# Shaping a minibinder against a DUF2237 protein

The target is a DUF2237 domain-containing protein, possibly just one domain of it. Its binding site is built mostly from loops, which mix aromatic side chains with polar and charged ones.

Target sequence: MKFILLLPIFSLIMSINANDDDKNVFGNPLEVCCTEPLTGFYRNGYCSTGPSDHGRHVVCATVTQEFLDHSKAVGNDLSTRRPEYNFPGLKHGDCWCLCVLRWKAALQRGIAPPVNLAATHQRALDVVPLETLQQYDNSTGFCQNRDECPDR

The starting design, a helical minibinder of 67 residues: MKEEMYEYMRRLGFSSDEIAEIMFDAFETGIINYEDFENGRVSDDSYEDFKEYVEDYHRDLRRRRRR

A model of the two together, with the target as the first chain:
Amino acid sequence: MKFILLLPIFSLIMSINANDDDKNVFGNPLEVCCTEPLTGFYRNGYCSTGPSDHGRHVVCATVTQEFLDHSKAVGNDLSTRRPEYNFPGLKHGDCWCLCVLRWKAALQRGIAPPVNLAATHQRALDVVPLETLQQYDNSTGFCQNRDECPDR
Amino acid sequence: MKEEMYEYMRRLGFSSDEIAEIMFDAFETGIINYEDFENGRVSDDSYEDFKEYVEDYHRDLRRRRRR
């Protein structure tokens, strides 16, 4: 008698397959945030999340130099390359799945970076209202290196 | 404390890539302060929080992998 014990793929429980279980802030299937750099708690390009994601890496943001400088100043340095931690370092215009509380802290300082709502997980709404996220929507090119960007 | 943290994760069976990502994630969430870690100043409270985080990740990974 042969037992073939296959490790079950928890695609329905974990966010490995972002197309089926993960929803964005609109209730639609979560879209890719970015793959260069390869972002996400699971390093799969999606701002998917799960029970072990204590940081709640659910906000797909386009980082700005102002946000990066702030993040470094408060001890969350996202700009320095760290090859020992497989982190390439972010530059102005790069996208990254941010911890939702880090994005909220930047919002409270008036420097929150623009977000891609289609790539932002609906769990972000546990912390920040949709109306607030919509003010930072960059899916229409709203706030990328332009003078019209709100200083919020 | 650095060596102890790395040995702990290796003992749980994490790969080098997984360890690197766990560590960066711990810095990004604030569970471990990067400068404190680099200078060997991780407090006992921070280390306990780190272990809880790693244990949660290990349980989720094991549940997904079931051998």

All structures and binding changes here are computed predictions, not laboratory observations. Each trial alters the parent, the best design so far. Target residues are always introduced as such, and all others belong to the binder.

## The second and fourth helices

Trial 1 makes E28Y, D60E and R66K. Glu28 hydrogen-bonds to target His57 and Trp96, Asp60 bonds to target Ser52, and Arg66 has no steady partner. Would you predict a stronger or weaker binder?

Result: Far weaker, by prediction, with no reliable bound arrangement. A bulky tyrosine may not fit where glutamate accepts hydrogen bonds, though the substitutions cannot be separated.

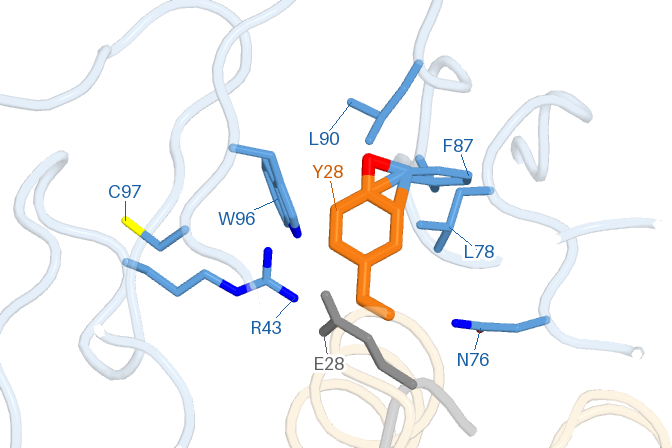
E28Y near target Leu78 and Trp96, with the old side chain gray, the new one orange and target residues blue. These views use one predicted model apiece and draw its polar contacts as dashes; the description keeps to bonds found in a majority of the models.

Trial 2 makes A20G, D56E and R63A. Ala20 rests against target Tyr85 and Asn86, Asp56 meets target Ser52 and His54, and Arg63 makes no lasting contact. Is the set expected to enhance or reduce affinity?

Result: It is expected to enhance it, and this becomes the parent. Glu56 keeps the hydrogen bond to target His54. Gly20 only grazes the surface, while Glu21 replaces Asp17 in bonding to target Asn86. Removing a methyl group may let the helix settle differently, or the longer acid may reach more comfortably.

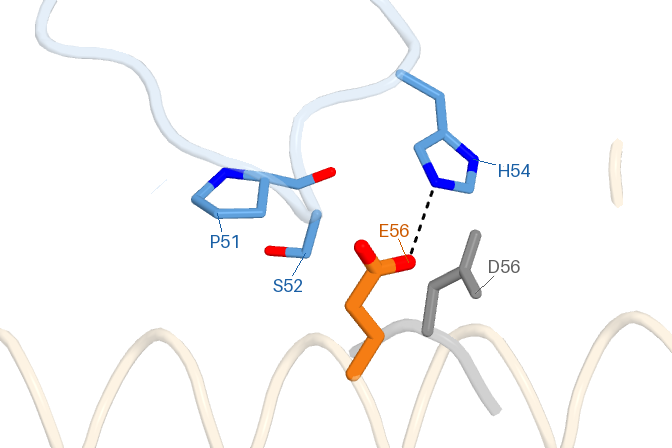
D56E beside target Ser52 and His54.

Trial 3 makes D17E, E21S and R67Y. Asp17 touches target Asn86, Glu21 touches target Arg43, Tyr85 and Asn86, and Arg67 is unengaged. Is predicted affinity left intact?

Result: No, predicted affinity drops. Glu17 and Ser21 both bond to target Asn86, and Tyr67 brushes target Ser15. Position 21 loses its backbone bond to target Tyr85, but the contacts offer no clear cause.

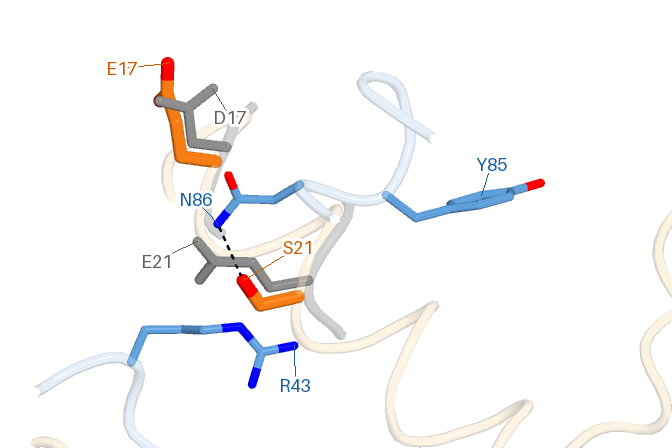
E21S and D17E near target Arg43, Tyr85 and Asn86.

Trial 4 makes E21I, F24M and Y53F. Glu21 contacts target Arg43 and Asn86, Phe24 lies against target Tyr85 and Phe87, and Tyr53 skims target Phe41, Ser52 and His54. Is modelled binding impaired?

Result: Yes, severely, in the model. Ile21 keeps target Arg43, Met24 keeps both aromatic partners, and Phe53 meets target Ser52. Asp25 loses its salt bridge to target Arg43 and sits near target Asp53, so repulsion may contribute.

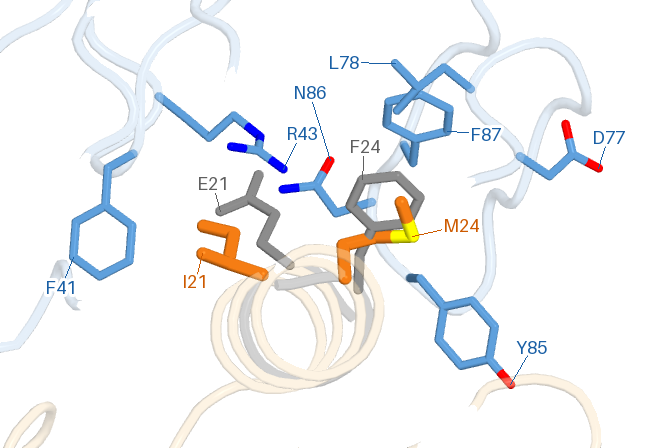
F24M and E21I among target Arg43, Tyr85 and Phe87.

Trial 5 makes F27M, D60S and R64F. Phe27 leans on target Tyr85, Asp60 hydrogen-bonds to target Tyr42 and Ser52, and Arg64 contacts target Asp22, Tyr42 and Ser48. Does this hurt predicted binding?

Result: Yes, predicted binding suffers greatly. Met27 retains its partner and Phe64 lies against target Tyr42 and Asn44, but Ser60 bonds only to target Ser52. A small hydroxyl probably cannot sustain the carboxylate's network.

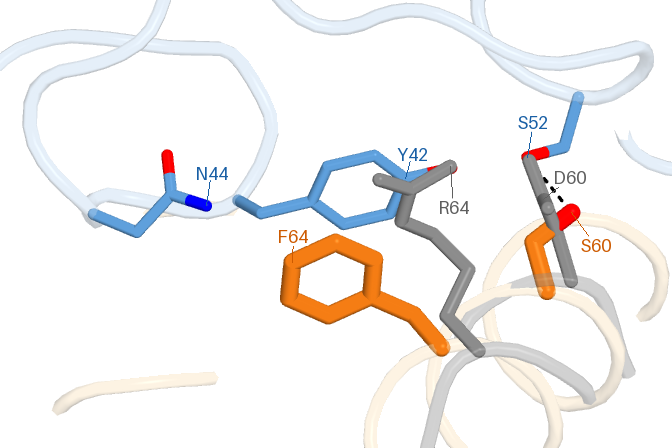
D60S and R64F near target Tyr42 and Ser52, with the old binder overlaid on the new pose.

Trial 6 makes D17K, G20T and E56A. Asp17 touches target Asn86, Gly20 skims the same loop, and Glu56 bonds to target His54. Which way does predicted affinity move?

Result: Sharply downward, as computed. Lys17 scarcely reaches its partner, Thr20 presses on target Tyr85, and Ala56 loses the histidine bond. Either that loss or crowding at position 20 could be responsible.

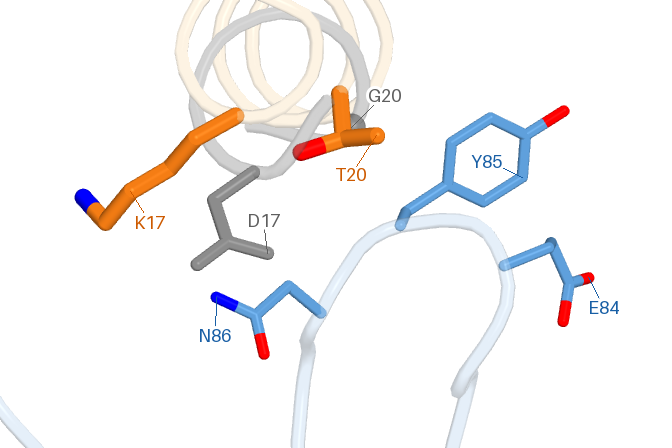
G20T and D17K beside target Glu84, Tyr85 and Asn86.

## Around target Tyr85 and His57

Trial 7 makes E28I, E38R and Y53V. Glu28 bonds to target His57 and Glu38 to target Tyr85, while Tyr53 grazes target Phe41. Would you expect a stronger or weaker binder?

Result: A much weaker one is predicted, without a dependable pose. Isoleucine cannot replace glutamate's side-chain hydrogen bonding, a plausible cause alongside the charge reversal at position 38.

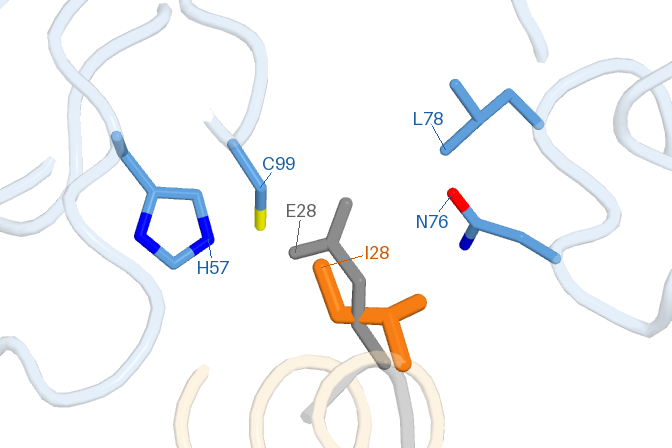
E28I near target His57 and Leu78, with the variant overlaid on the parent's pose.

Trial 8 makes D17S, E21D and R67E. Asp17 and Glu21 touch target Asn86, Glu21 also reaches target Arg43 and Tyr85, and Arg67 has no partner. Should this enhance or reduce affinity?

Result: It is expected to reduce it. Ser17 bonds to target Asn86 and Asp21 forms a salt bridge with target Arg43, but Phe24 loses its packing against target Tyr85. The new polar contacts may not repay that loss.

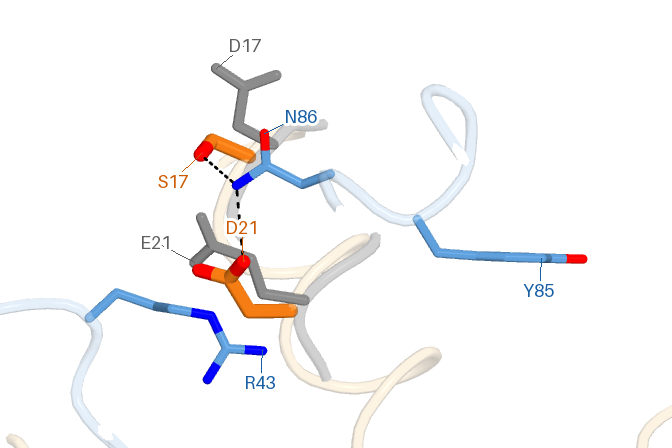
E21D and D17S near target Arg43 and Asn86.

Trial 9 makes D17L, F24L and F37I. Asp17 meets target Asn86, and both phenylalanines rest on target Tyr85. Does computed affinity stay intact?

Result: No, computed affinity falls steeply. Leu17 keeps its partner, but Leu24 holds only target Phe87, Ile37 disengages, and Glu38 loses its hydrogen bond. Stripping contacts from target Tyr85 is the likely cost.

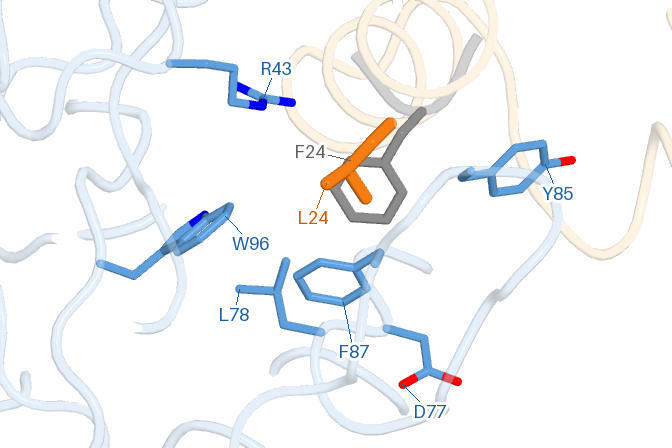
F24L beside target Tyr85 and Phe87.

Trial 10 makes D25E, F37M and R64Q. Asp25 pairs with target Arg43, Phe37 touches target Tyr85, and Arg64 pairs with target Asp22. Is predicted binding impaired?

Result: No, it is predicted to be roughly preserved. Glu25 bonds to target His57 but nears target Asp53, Met37 brushes target Tyr85, and Gln64 rests on target Tyr42. Gains and losses may cancel, and neither salt bridge appears indispensable.

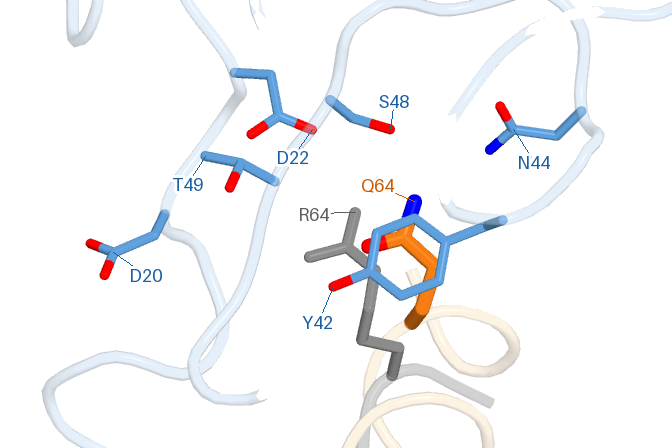
R64Q near target Asp22, Tyr42 and Ser48.

Trial 11 makes F24M, T29S and Y34I. Phe24 contacts target Tyr85 and Phe87, Thr29 grazes target Gly55, and Tyr34 meets target Arg82 and Tyr85. Does this hurt modelled binding?

Result: No, it helps in the model, and this becomes the parent. Met24 keeps both aromatic partners, while Ser29 and Ile34 touch only lightly. Asp25 gains packing against target Phe41 and His57, and Glu28 against target Leu78. Slimmer side chains may seat the helix better, but F24M also appears in trial 4 and cannot take the credit alone.

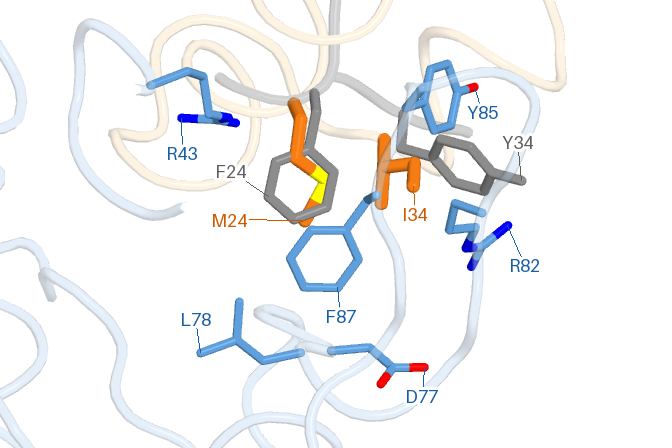
F24M and Y34I among target Arg82, Tyr85 and Phe87.

## Along the second helix and its flanks

Trial 12 makes G20F, E21T and E56L. Gly20 skims target Glu84 through Asn86, Glu21 bonds to target Asn86, and Glu56 bonds to target His54. Where does predicted affinity go?

Result: Far downward in the prediction, which finds no trustworthy pose. A ring may not fit in glycine's place, and leucine's side chain cannot hydrogen-bond to the histidine.

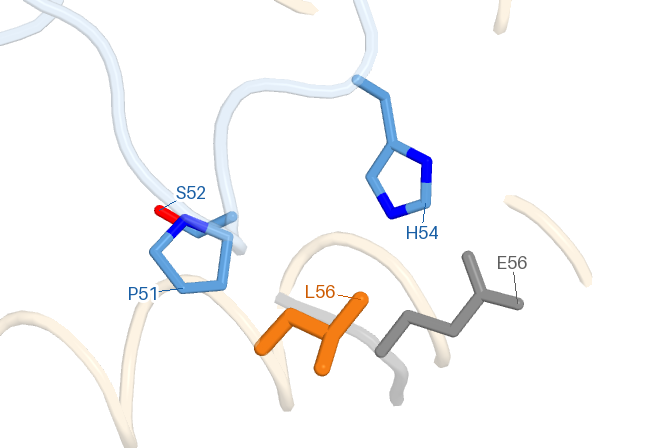
E56L beside target Ser52 and His54.

Trial 13 makes Y6Q, S29Q and R64T. Tyr6 brushes target Tyr85, Ser29 brushes target Gly55 and Cys99, and Arg64 lies on target Tyr42. Would you call the modelled binder stronger or weaker?

Result: Much weaker, as modelled. Gln6 and Thr64 lack steady contacts, Gln29 grazes target Phe41 and His54 among others, and Glu28 loses its bond to target Trp96. The longer residue at 29 may disturb its neighbor.

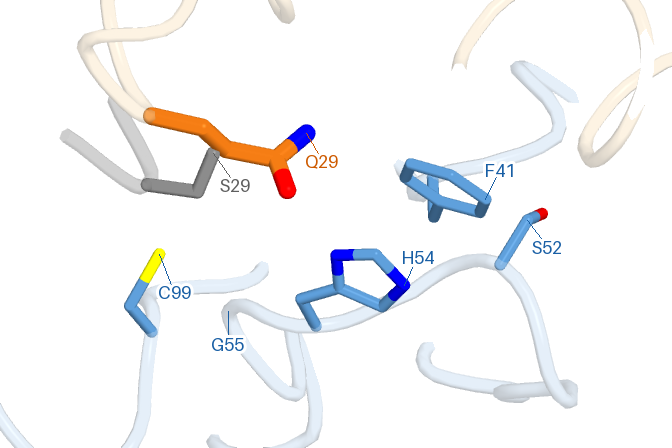
S29Q near target Phe41, His54 and Gly55.

Trial 14 makes M23R, M24V and L61F. Both methionines touch target Tyr85, Met24 also reaches target Phe87, and Leu61 meets target Tyr42. Is this expected to enhance or reduce affinity?

Result: A large reduction is expected, and the binder's placement is uncertain. A charge and a short, branched side chain probably suit the aromatic patch less well than flexible, nonpolar methionines.

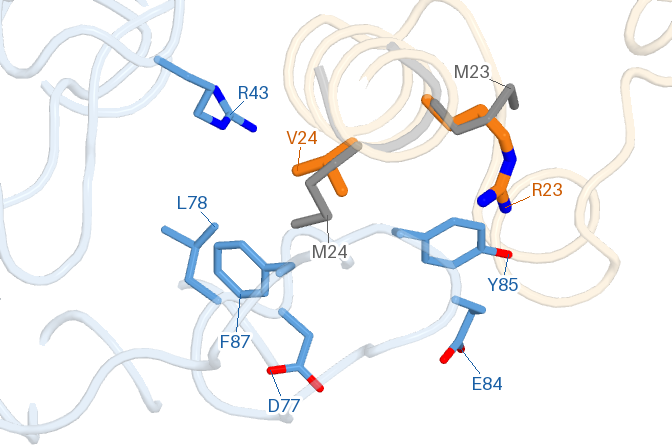
M24V and M23R near target Tyr85 and Phe87, with the variant overlaid on the parent's pose.

Trial 15 makes D17H, E28P and Y57P. Asp17 touches target Asn86, Glu28 bonds to target His57 and Trp96, and Tyr57 covers target Phe41, Tyr42 and Ser52. Does predicted affinity remain intact?

Result: No, predicted affinity plunges, and no convincing complex emerges. Proline lacks the backbone hydrogen a helix needs, so both contact helices probably distort.

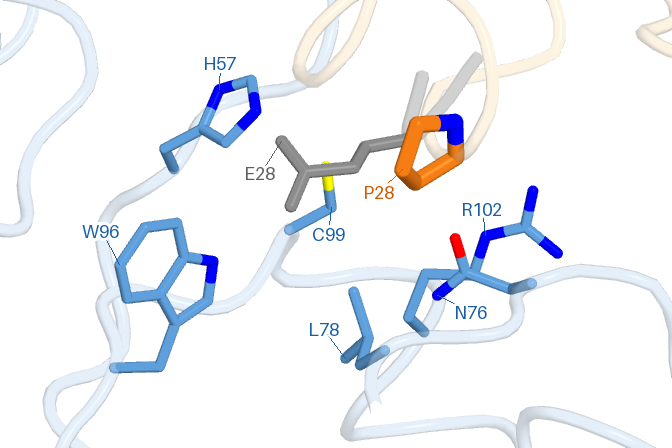
E28P near target His57 and Trp96, with the variant overlaid on the parent's pose.

Trial 16 makes G20E, M23F and E38V. Gly20 skims target Glu84, Met23 touches target Tyr85, and Glu38 bonds to target Arg82 and Tyr85. Is computed binding impaired?

Result: Yes, computed binding is heavily impaired, with no settled pose. Glu20 may crowd and repel target Glu84, while valine cannot make the polar contacts of Glu38.

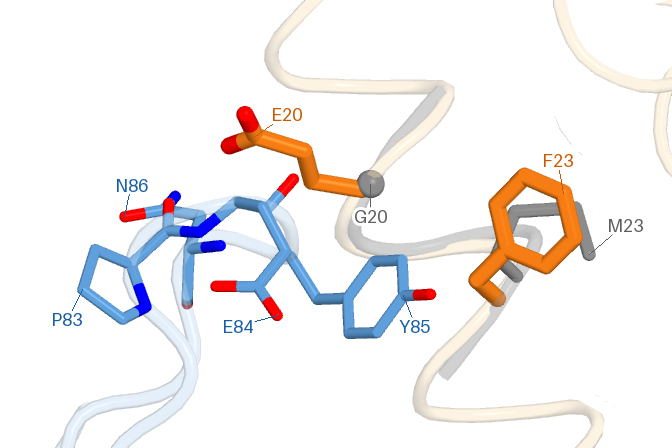
G20E and M23F beside target Glu84 and Tyr85.

## Around target Phe41 and Ser52

Trial 17 makes D25E, S29D and E56T. Asp25 contacts target Phe41, Arg43 and His57, Ser29 grazes target Gly55, and Glu56 meets target Ser52 and His54. Does this hurt predicted binding?

Result: Yes, it is predicted to hurt badly, leaving the pose unresolved. D25E is tolerated within trial 10, so suspicion falls on the added charge at 29 or the shorter reach at 56.

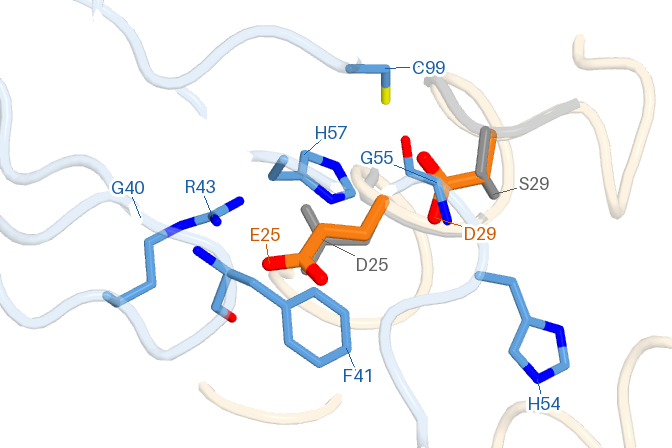
D25E and S29D near target Arg43 and Gly55, with the variant overlaid on the parent's pose.

Trial 18 makes E56S, D60Y and R64D. Glu56 bonds to target His54, Asp60 bonds to target Tyr42 and Ser52, and Arg64 rests on target Tyr42. In which direction does modelled affinity move?

Result: Steeply downward, in the model. Ser56 keeps the histidine bond and Asp64 bonds to target Ser52, but Tyr60 merely leans on target Pro51. The network around Asp60 seems hard to replace from a turn away.

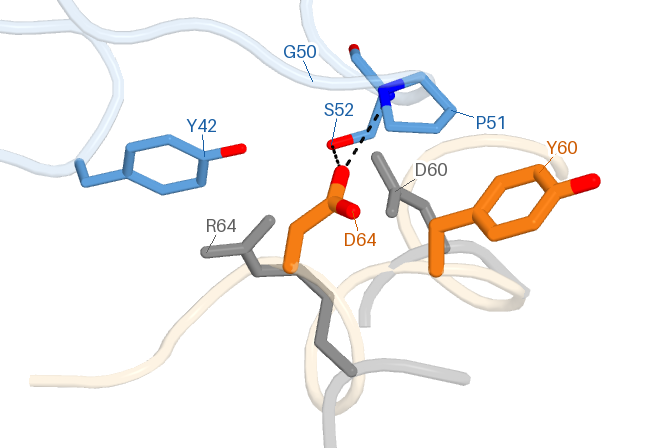
R64D and D60Y near target Tyr42, Pro51 and Ser52, with the old binder overlaid on the new pose.

Trial 19 makes E7A, E21I and D25N. Glu7 has no steady partner, Glu21 touches target Arg43 and Asn86, and Asp25 forms a salt bridge with target Arg43. Would you predict a stronger or weaker binder?

Result: Stronger, by prediction, and these substitutions are kept. Ala7 stays unengaged, Ile21 lies against target Arg43, and Asn25 hydrogen-bonds to that arginine and the backbone of target Phe41. A neutral amide can both donate and accept hydrogen bonds, and may avoid the repulsion suspected alongside E21I in trial 4.

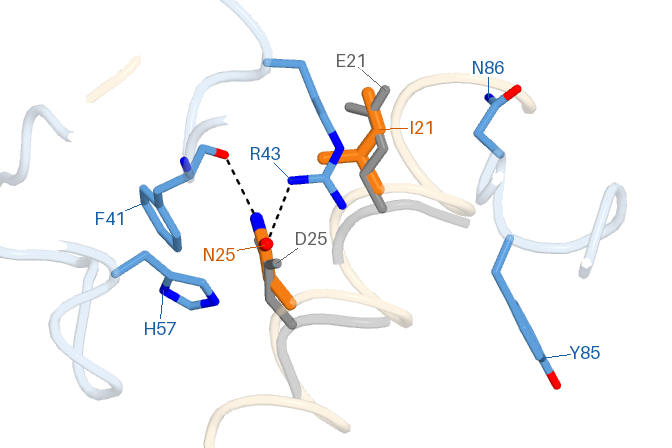
D25N and E21I among target Phe41, Arg43 and His57.

## The whole interface

The best design comes from trial 19 and is predicted to bind far better than the start. It carries E7A, A20G, E21I, F24M, D25N, T29S, Y34I, D56E and R63A.

Final sequence: MKEEMYAYMRRLGFSSDEIGIIMMNAFESGIINIEDFENGRVSDDSYEDFKEYVEEYHRDLRARRRR

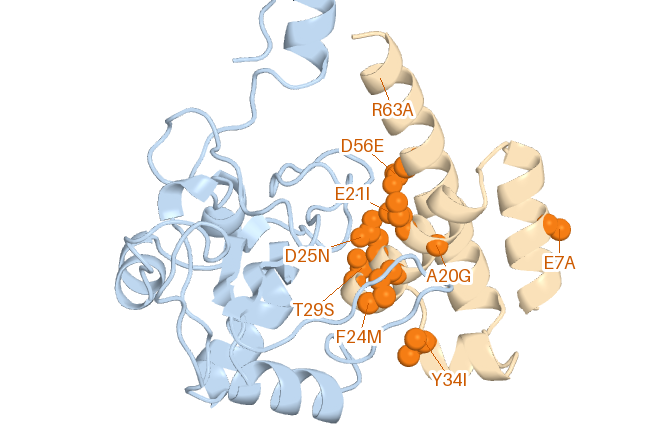
The final complex, with the target pale blue, the binder pale orange and side chains that differ from the start as orange spheres.

What does this target want? Because substitutions come in groups, each preference is an inference. The predictions favor nonpolar cover for target Tyr85 from Met23, Met24, Phe27, Ile34 and Phe37, with Glu38 supplying a hydrogen bond. They favor Glu28 facing target His57 and Trp96, Ile21 together with Asn25 beside target Arg43, and small residues at 20 and 29.

On the fourth helix, they favor Glu56 for target His54 and Asp60 for target Tyr42 and Ser52, with Tyr53, Tyr57 and Leu61 against the rings of target Phe41 and Tyr42. They disfavor bulk or negative charge at 20 and 29, branched aliphatic residues at 24, proline within the contact helices, and replacing Glu28 or Asp60.